Biochemist: A phenylalanine stands out on the target strand that lies alongside our minibinder. The target is a dihydrodipicolinate synthetase family protein from the Klebsiella/Raoultella group.

Target sequence: MFTGLCAFPLTPLHQQHLDEKAFIRILSRLTDTGVDSLGILGSTGSYAYLSREQRKRVVQVAKAHVGSIPMMVGVGAIATSEVLRLVEDAQQAGADALLLPMMSYQPLSAEEIFAFYEEVCRHVSVPVCLYDNPRTTHVTLADELQGRIAALPAIGLD

Starting binder: GKRRRANAFITSIELKGNTLTIEAVVEADGKRVYVSAEIELRPRRSSAQIYFTSEDGTPVEAIEVKFFGGPEEAIKKHAQFVLKAGDDPLEARV

Structure prediction before any mutation:
């Protein structure tokens, strides 16, 4: 379970591909600081430029090198169908939890936002951590809506 | 190698409402890195954006850190991380 410090490193890229050696070095140094868990693909910017296959590879590399340290994986995407594919990949690669931002090009109603979280939660087998940073997601959640989302059974890291 | 000795010290800690701001300086091997962290404290979780800047003002790295636990422990743990993370990782990534 996730307690204590969780660090979310940027994903280093060389010519738009994962720089695996640099990534492994970053992960090793963070574990040496004594963090309790690691977040993968949770920082903004980097994952937006990665394909599904590249994101899957990032998770696989991280899992192979973090050992028993719990790993939370970001699965944010604009389209719900793509979020579901990323959820599948992250869970199959061994994610211990998922980080789920709400991202949209267009304003969404409270019911559309709730339906998104409800649908994603039907497909997860690990806890979901809500990511609520409007500067990054461009979506702001009213308190009532946040409460409804947090009540979903899979939401365990709010 | 872990033979380096770093001098790290916090130059500012300020809590306004639920926002904790920490500034620190880390010196190692004749180099200085400035660390700035903005932490949003919540009852069961905090989230920090941590920025590392070289002496000339050039951004070196940014990292997001969350703490799963209460806000009093979060203050201690985020401060400890700020001092520790500035010790070495920034030079290796740039």

Structural biologist: That is the target's Phe8. The binder's fifth strand pairs with the backbone there, while its helix lies against the target's Leu5, Leu30 and Thr33. Every structure and binding effect we discuss is a computational prediction, with nothing measured. Each trial modifies the template, meaning the best design so far.

Biochemist: The first trial is I63V. The binder's Ile63 grazes the target's Ala7, Phe8, Pro9 and Leu30. What happens?

Structural biologist: The replacement is predicted to diminish binding. Val63 rests against Leu30, but the binder's Arg45 loses the target's Asp158, and its Phe68 loses Met72. A smaller side chain may subtly change how the strand sits.

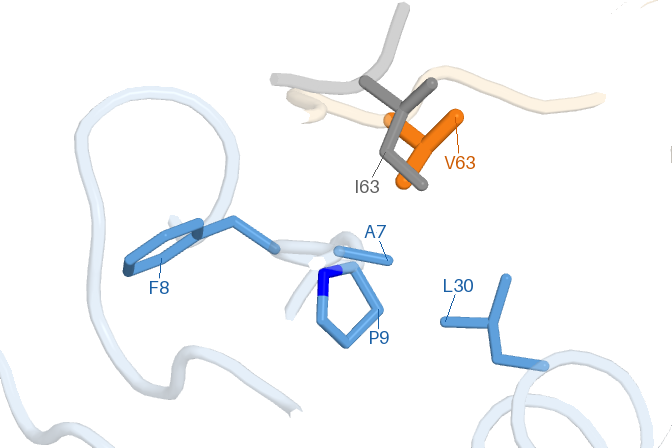
I63V near the target's Ala7, Phe8, Pro9 and Leu30, with the old side chain gray, the new one orange and target residues blue. Each close-up shows one of several predicted models, with close polar atoms joined by dashes; only those that persist from model to model count as bonds in the text.

Biochemist: What about E64V, F67L and R93L? Glu64 pairs backbones with the target's Phe8 and packs against it, Phe67 covers Gly4 and Leu5, and Arg93 has no lasting contact.

Structural biologist: Together they are predicted to diminish binding sharply. Val64 keeps only the backbone bond, Leu67 reaches only Leu5, and Leu93 stays clear. The binder shifts and Arg45 loses its hydrogen bonds. Thinner packing along the strand may be responsible, though no replacement is isolated.

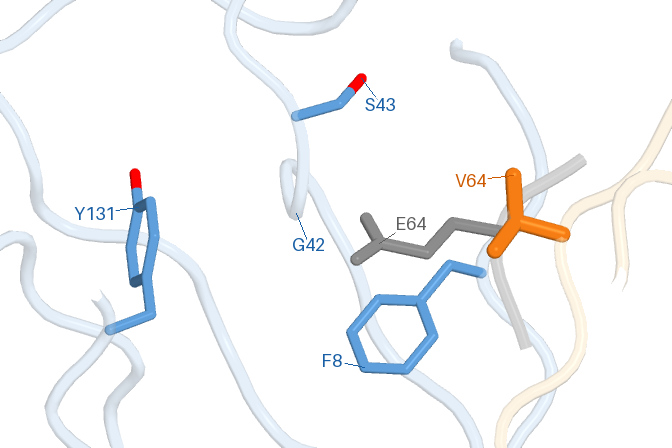
E64V with the target's Phe8, Gly42, Ser43 and Tyr131.

Biochemist: Take V65L, F68L and R93F. Val65 touches the target's Ala7. Phe68 nestles among Phe2, Thr3, Cys6, Met72, Cys129 and Leu157, with a backbone bond to Gly4.

Structural biologist: This set is predicted to diminish binding greatly. Leu65 adds the target's Leu5 and Phe93 finds no partner, while Leu68 retains just Thr3, Leu157 and the backbone bond. The pose moves. Leucine probably underfills that hydrophobic pocket, although the other replacements may contribute.

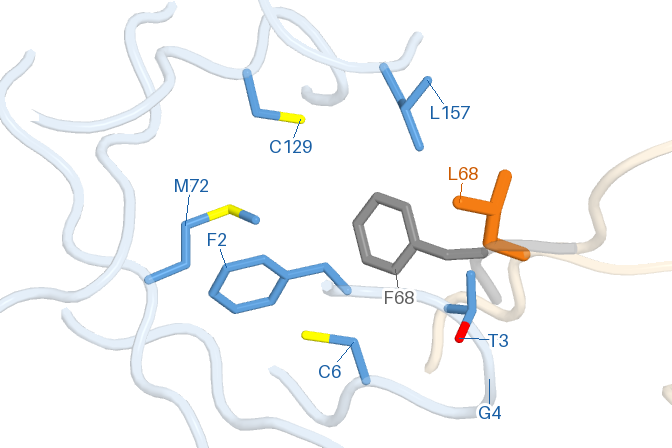
F68L among the target's Phe2, Thr3, Cys6, Met72, Cys129 and Leu157.

Biochemist: And A85E, where the helix's Ala85 has no steady partner?

Structural biologist: Predicted binding is essentially unchanged, so we keep the template. Glu85 forms a salt bridge with the target's Arg29 and a hydrogen bond to Thr33. These may only repay the cost of shedding water from the charged groups.

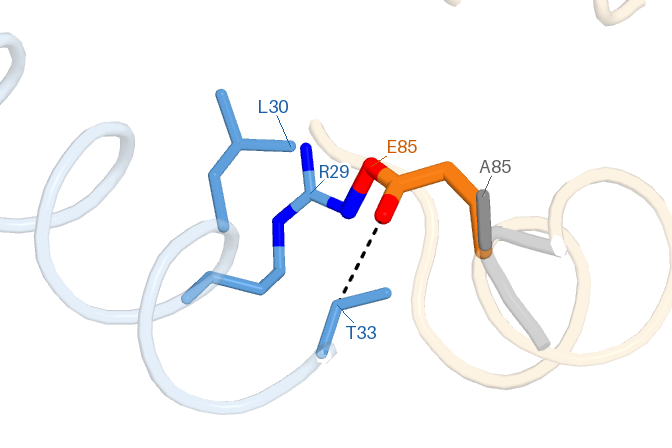
A85E near the target's Arg29, Leu30 and Thr33.

Biochemist: Then E64F alone, at the position paired with the target's Phe8?

Structural biologist: It is predicted to diminish binding severely. No reliable pose emerges, so there are no contacts to explain why.

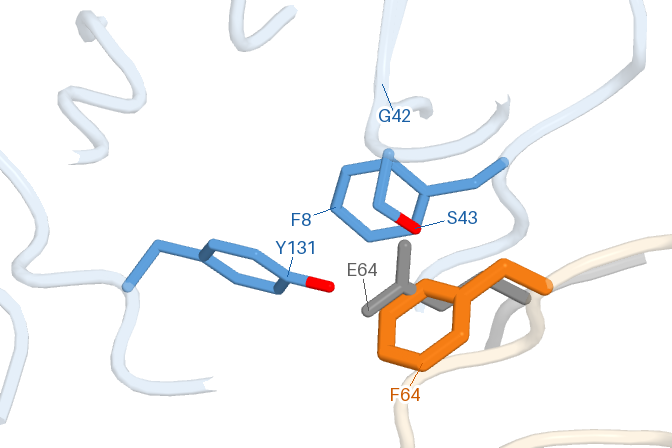
E64F with the target's Phe8, Gly42, Ser43 and Tyr131.

Biochemist: Suppose we combine Q49H, E64Y and K84M. Gln49 has no steady contact, Glu64 lies on the target's Phe8, and Lys84 touches Thr33 and bonds to its backbone.

Structural biologist: The prediction is for little change in binding, and the template stands. His49 hydrogen-bonds to the target's Asn133, and Tyr64 stays paired with Phe8 while reaching Tyr131. Met84 keeps only the packing, and the binder's Phe68 loses Cys6 and Met72. Gains may offset losses. Since tyrosine fits here, bulk alone seems not to explain the phenylalanine result.

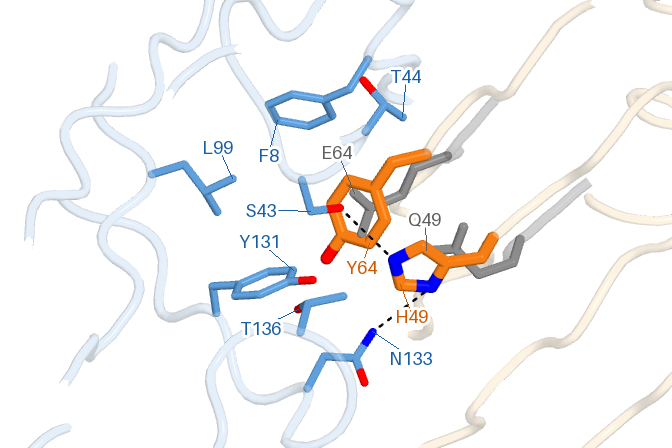
E64Y and Q49H near the target's Phe8, Tyr131 and Asn133.

Biochemist: How do R45P, K66R and D88Q fare? Arg45 bonds to the backbone of the target's Leu130 and Asp158. Lys66 pairs with Cys6 and leans on Phe8, and Asp88's backbone bonds to Arg29.

Structural biologist: They are predicted to diminish binding. Arg66 adds the target's Tyr131, and Gln88 lies against Arg29, Asp32 and Thr33, but Pro45 merely brushes Asp158. Proline cannot donate hydrogen bonds, which may account for part of the decline.

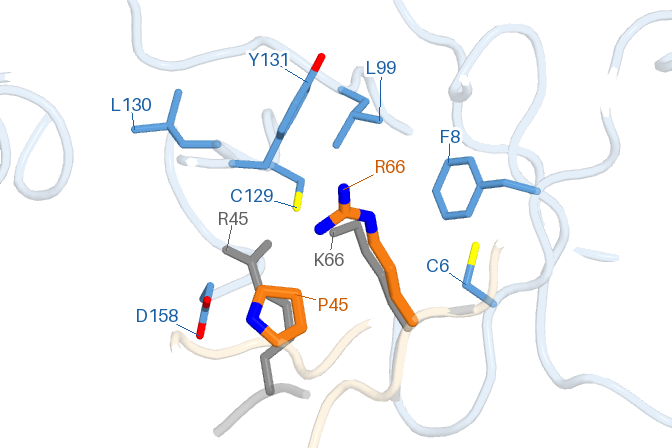
K66R and R45P with the target's Cys6, Phe8, Leu130, Tyr131 and Asp158.

Biochemist: Consider F68L, K77F and R93Q. Phe68 occupies the pocket, Lys77 rests on the target's Leu5, and Arg93 is free.

Structural biologist: The combination is predicted to diminish binding drastically, leaving no dependable pose. Leucine at 68 again accompanies a large drop, but blame cannot be apportioned.

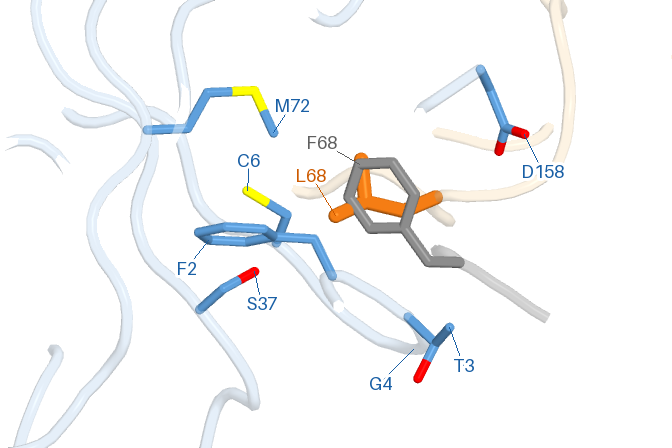
F68L near the target's Phe2, Thr3, Gly4, Cys6 and Met72.

Biochemist: What of R45F, I63F and E64I? The old residues respectively bond to the target's Leu130 and Asp158, skim Pro9 and Leu30, and pair with Phe8.

Structural biologist: These are predicted to diminish binding by a wide margin. Phe63 presses on Pro9 and Leu30, and Ile64 holds Phe8, but Phe45 has no stable contact and the binder shifts. Lost hydrogen bonds at 45 and extra bulk at 63 are both plausible causes.

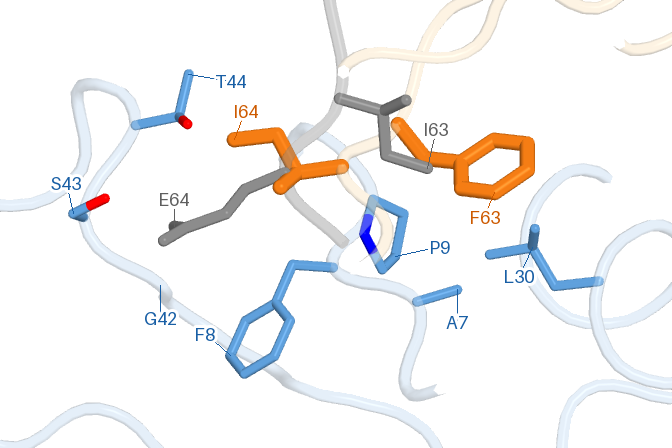
E64I and I63F with the target's Ala7, Phe8, Pro9 and Leu30.

Biochemist: And R45K, at that same contact with the target's Leu130 and Asp158?

Structural biologist: It leaves predicted binding about level, so arginine stays. Lys45 preserves both backbone contacts, suggesting that either long, positively charged donor can serve.

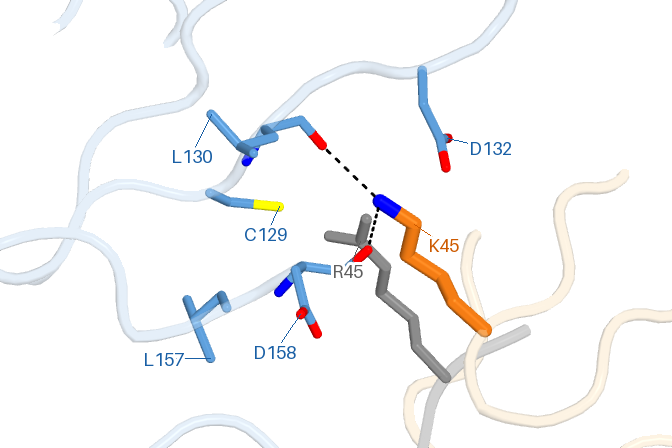
R45K beside the target's Cys129, Leu130, Leu157 and Asp158.

Biochemist: Now E64D, F81L and P89A. Glu64 lies on the target's Phe8, Phe81 spans Leu5, Leu30 and Val35, and Pro89 grazes Arg29.

Structural biologist: This trial is predicted to diminish binding. Asp64 keeps the backbone bond without the packing, Leu81 reaches only Leu5, and Ala89 still grazes Arg29. The shorter side chains at 64 and 81 probably cover less hydrophobic surface, though their effects are inseparable.

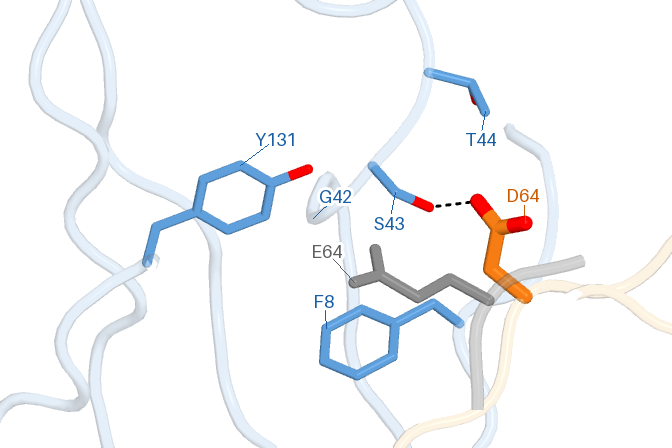
E64D near the target's Phe8, Ser43 and Tyr131.

Biochemist: What does F67S do, given that Phe67 covers the target's Gly4 and Leu5?

Structural biologist: On its own it is predicted to diminish binding steeply. Ser67 hardly reaches either residue, and a new salt bridge from the binder's Lys77 to the target's Asp36 does not compensate. Glycine has no side chain, so a broad ring probably fills the space above it.

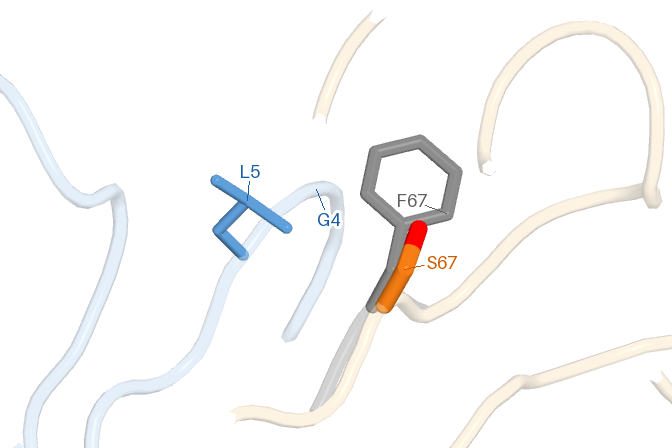
F67S with the target's Gly4 and Leu5.

Biochemist: And Q49L, where Gln49 has no regular partner?

Structural biologist: No appreciable change in binding is predicted, and we retain the template. Leu49 only skims the target's Arg135, so the position seems peripheral.

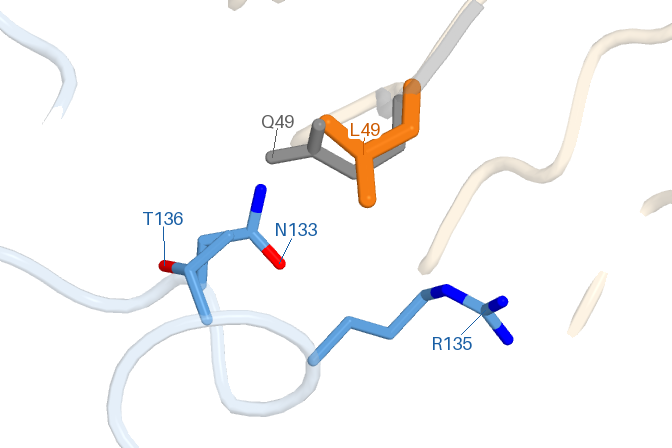
Q49L near the target's Asn133, Arg135 and Thr136.

Biochemist: Take K66P, K77F and R93W. Lys66 pairs with the target's Cys6, Lys77 touches Leu5, and Arg93 holds nothing.

Structural biologist: They are predicted to diminish binding heavily, and no trustworthy pose results. Proline lacks the amide hydrogen used in strand pairing, making it a likely culprit. However, Phe77 also appears in the earlier trial with F68L that yields no pose.

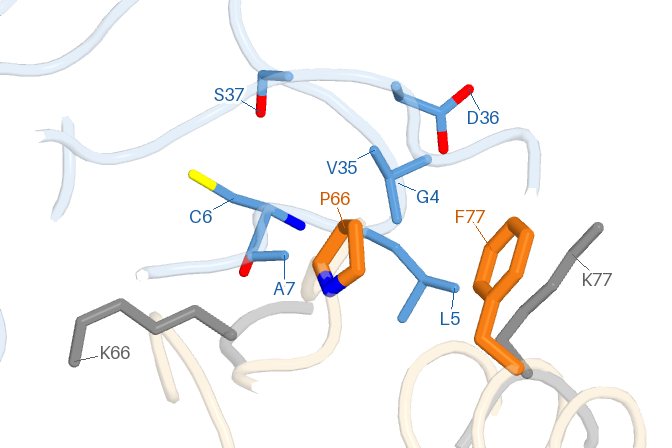
K66P and K77F laid onto the earlier design's pose, near the target's Leu5, Cys6 and Asp36.

Biochemist: How about R42V? The loop residue Arg42 makes no steady target contact.

Structural biologist: It is predicted to diminish binding substantially. Val42 makes none either, yet the binder's Arg45 loses its bond to the target's Leu130, and Phe68 loses Phe2 and Met72. The loop may help position them, but direct contacts offer no explanation.

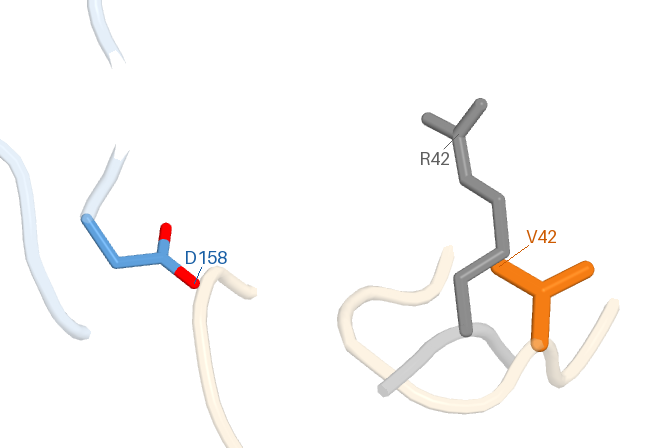
R42V with the target's Asp158.

Biochemist: What about K66L, where Lys66 pairs with the target's Cys6 and leans on Phe8?

Structural biologist: That is predicted to boost binding, and it becomes the template. Leu66 keeps both contacts. The binder's Glu64 gains hydrogen bonds to the target's Tyr131 and the Ser43 backbone, while Arg45 trades Asp158 for Cys129. Leucine probably suits this hydrophobic surface better than a charged side chain, while preserving the pairing that proline would break.

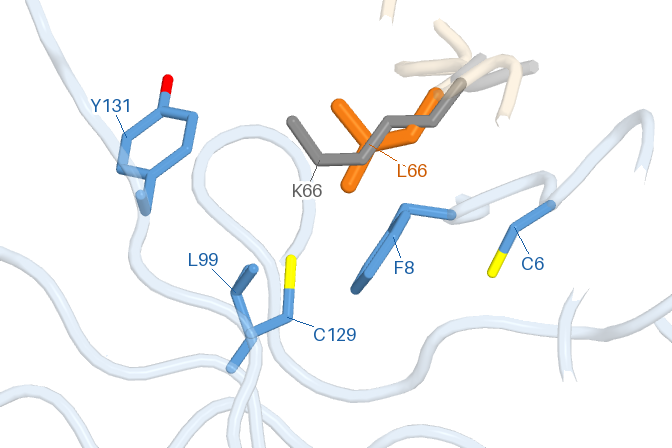
K66L with the target's Cys6, Phe8, Leu99, Cys129 and Tyr131.

Biochemist: With Leu66 in place, what does F68Y do to the ring in the pocket by the target's Met72 and Cys129?

Structural biologist: It is predicted to diminish binding markedly. Tyr68 retains Phe2, Thr3, Leu157 and the Gly4 backbone bond, but loses Cys6, Met72 and Cys129, just as leucine does. The pocket seems to need phenylalanine's size while leaving no place for a polar hydroxyl.

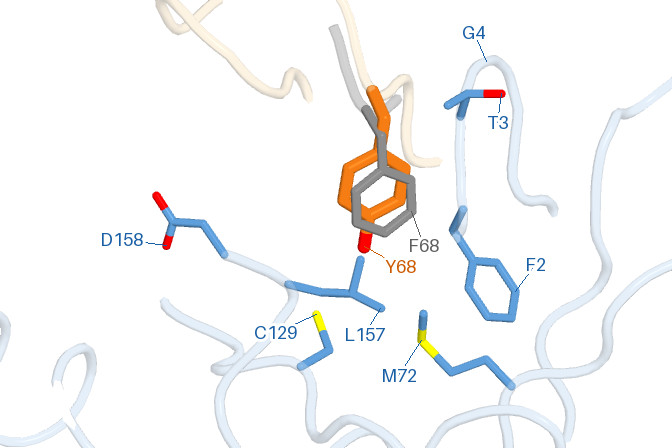
F68Y among the target's Phe2, Thr3, Met72, Cys129 and Leu157.

Biochemist: And R44K, A62I and K77R? Arg44 brushes the target's Asp158, Ala62 skims Pro9 and Leu10, and Lys77 rests on Leu5.

Structural biologist: Together they are predicted to boost binding, and all are carried forward. Lys44 and Ile62 touch only lightly, at Asp158 and Leu10. Arg77 keeps Leu5 and forms a salt bridge with Asp36, while the binder's Val65 also reaches Leu5. Arginine's reach may help, but the credit belongs to the set.

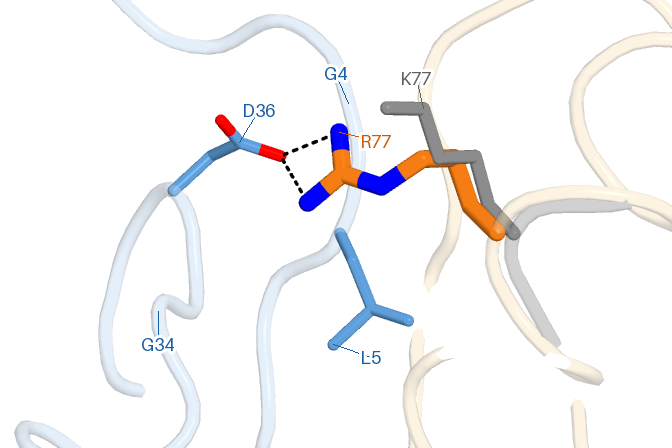
K77R beside the target's Gly4, Leu5, Gly34 and Asp36.

Biochemist: Which design is best overall?

Structural biologist: The one with R44K, A62I, K66L and K77R. It is predicted to bind far better than the start, and its interface is modelled with confidence.

Final binder: GKRRRANAFITSIELKGNTLTIEAVVEADGKRVYVSAEIELRPKRSSAQIYFTSEDGTPVEIIEVLFFGGPEEAIKRHAQFVLKAGDDPLEARV

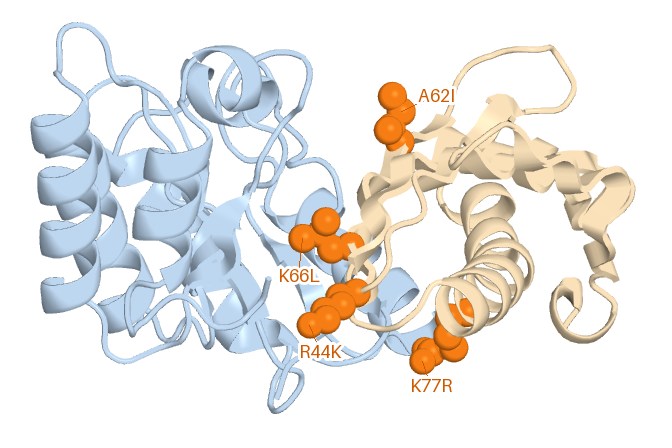
The final complex, with the target pale blue, the binder pale orange and side chains that differ from the start as orange spheres.

Biochemist: So what does this target want from a binder?

Structural biologist: The predictions favor a strand whose positions 64, 66 and 68 pair with the target's Phe8, Cys6 and Gly4. They favor phenylalanine at 68 for the pocket and at 67 over Gly4 and Leu5, with leucine at 66 against Phe8. Glutamate at 64 supplies hydrogen bonds to Ser43.

Around that strand, the favored binder has Phe81 on the target's Leu5, Leu30 and Val35, Arg77 toward Asp36, and arginine or lysine at 45 for the Leu130 backbone. Single replacements argue against Val42, Val63, Phe64, Ser67 and Tyr68 in the binder. Combined trials also cast doubt on proline at 45 or 66, leucine at 68 or 81, and phenylalanine at 77. Extra contacts from 49 or 85 bring no clear predicted gain.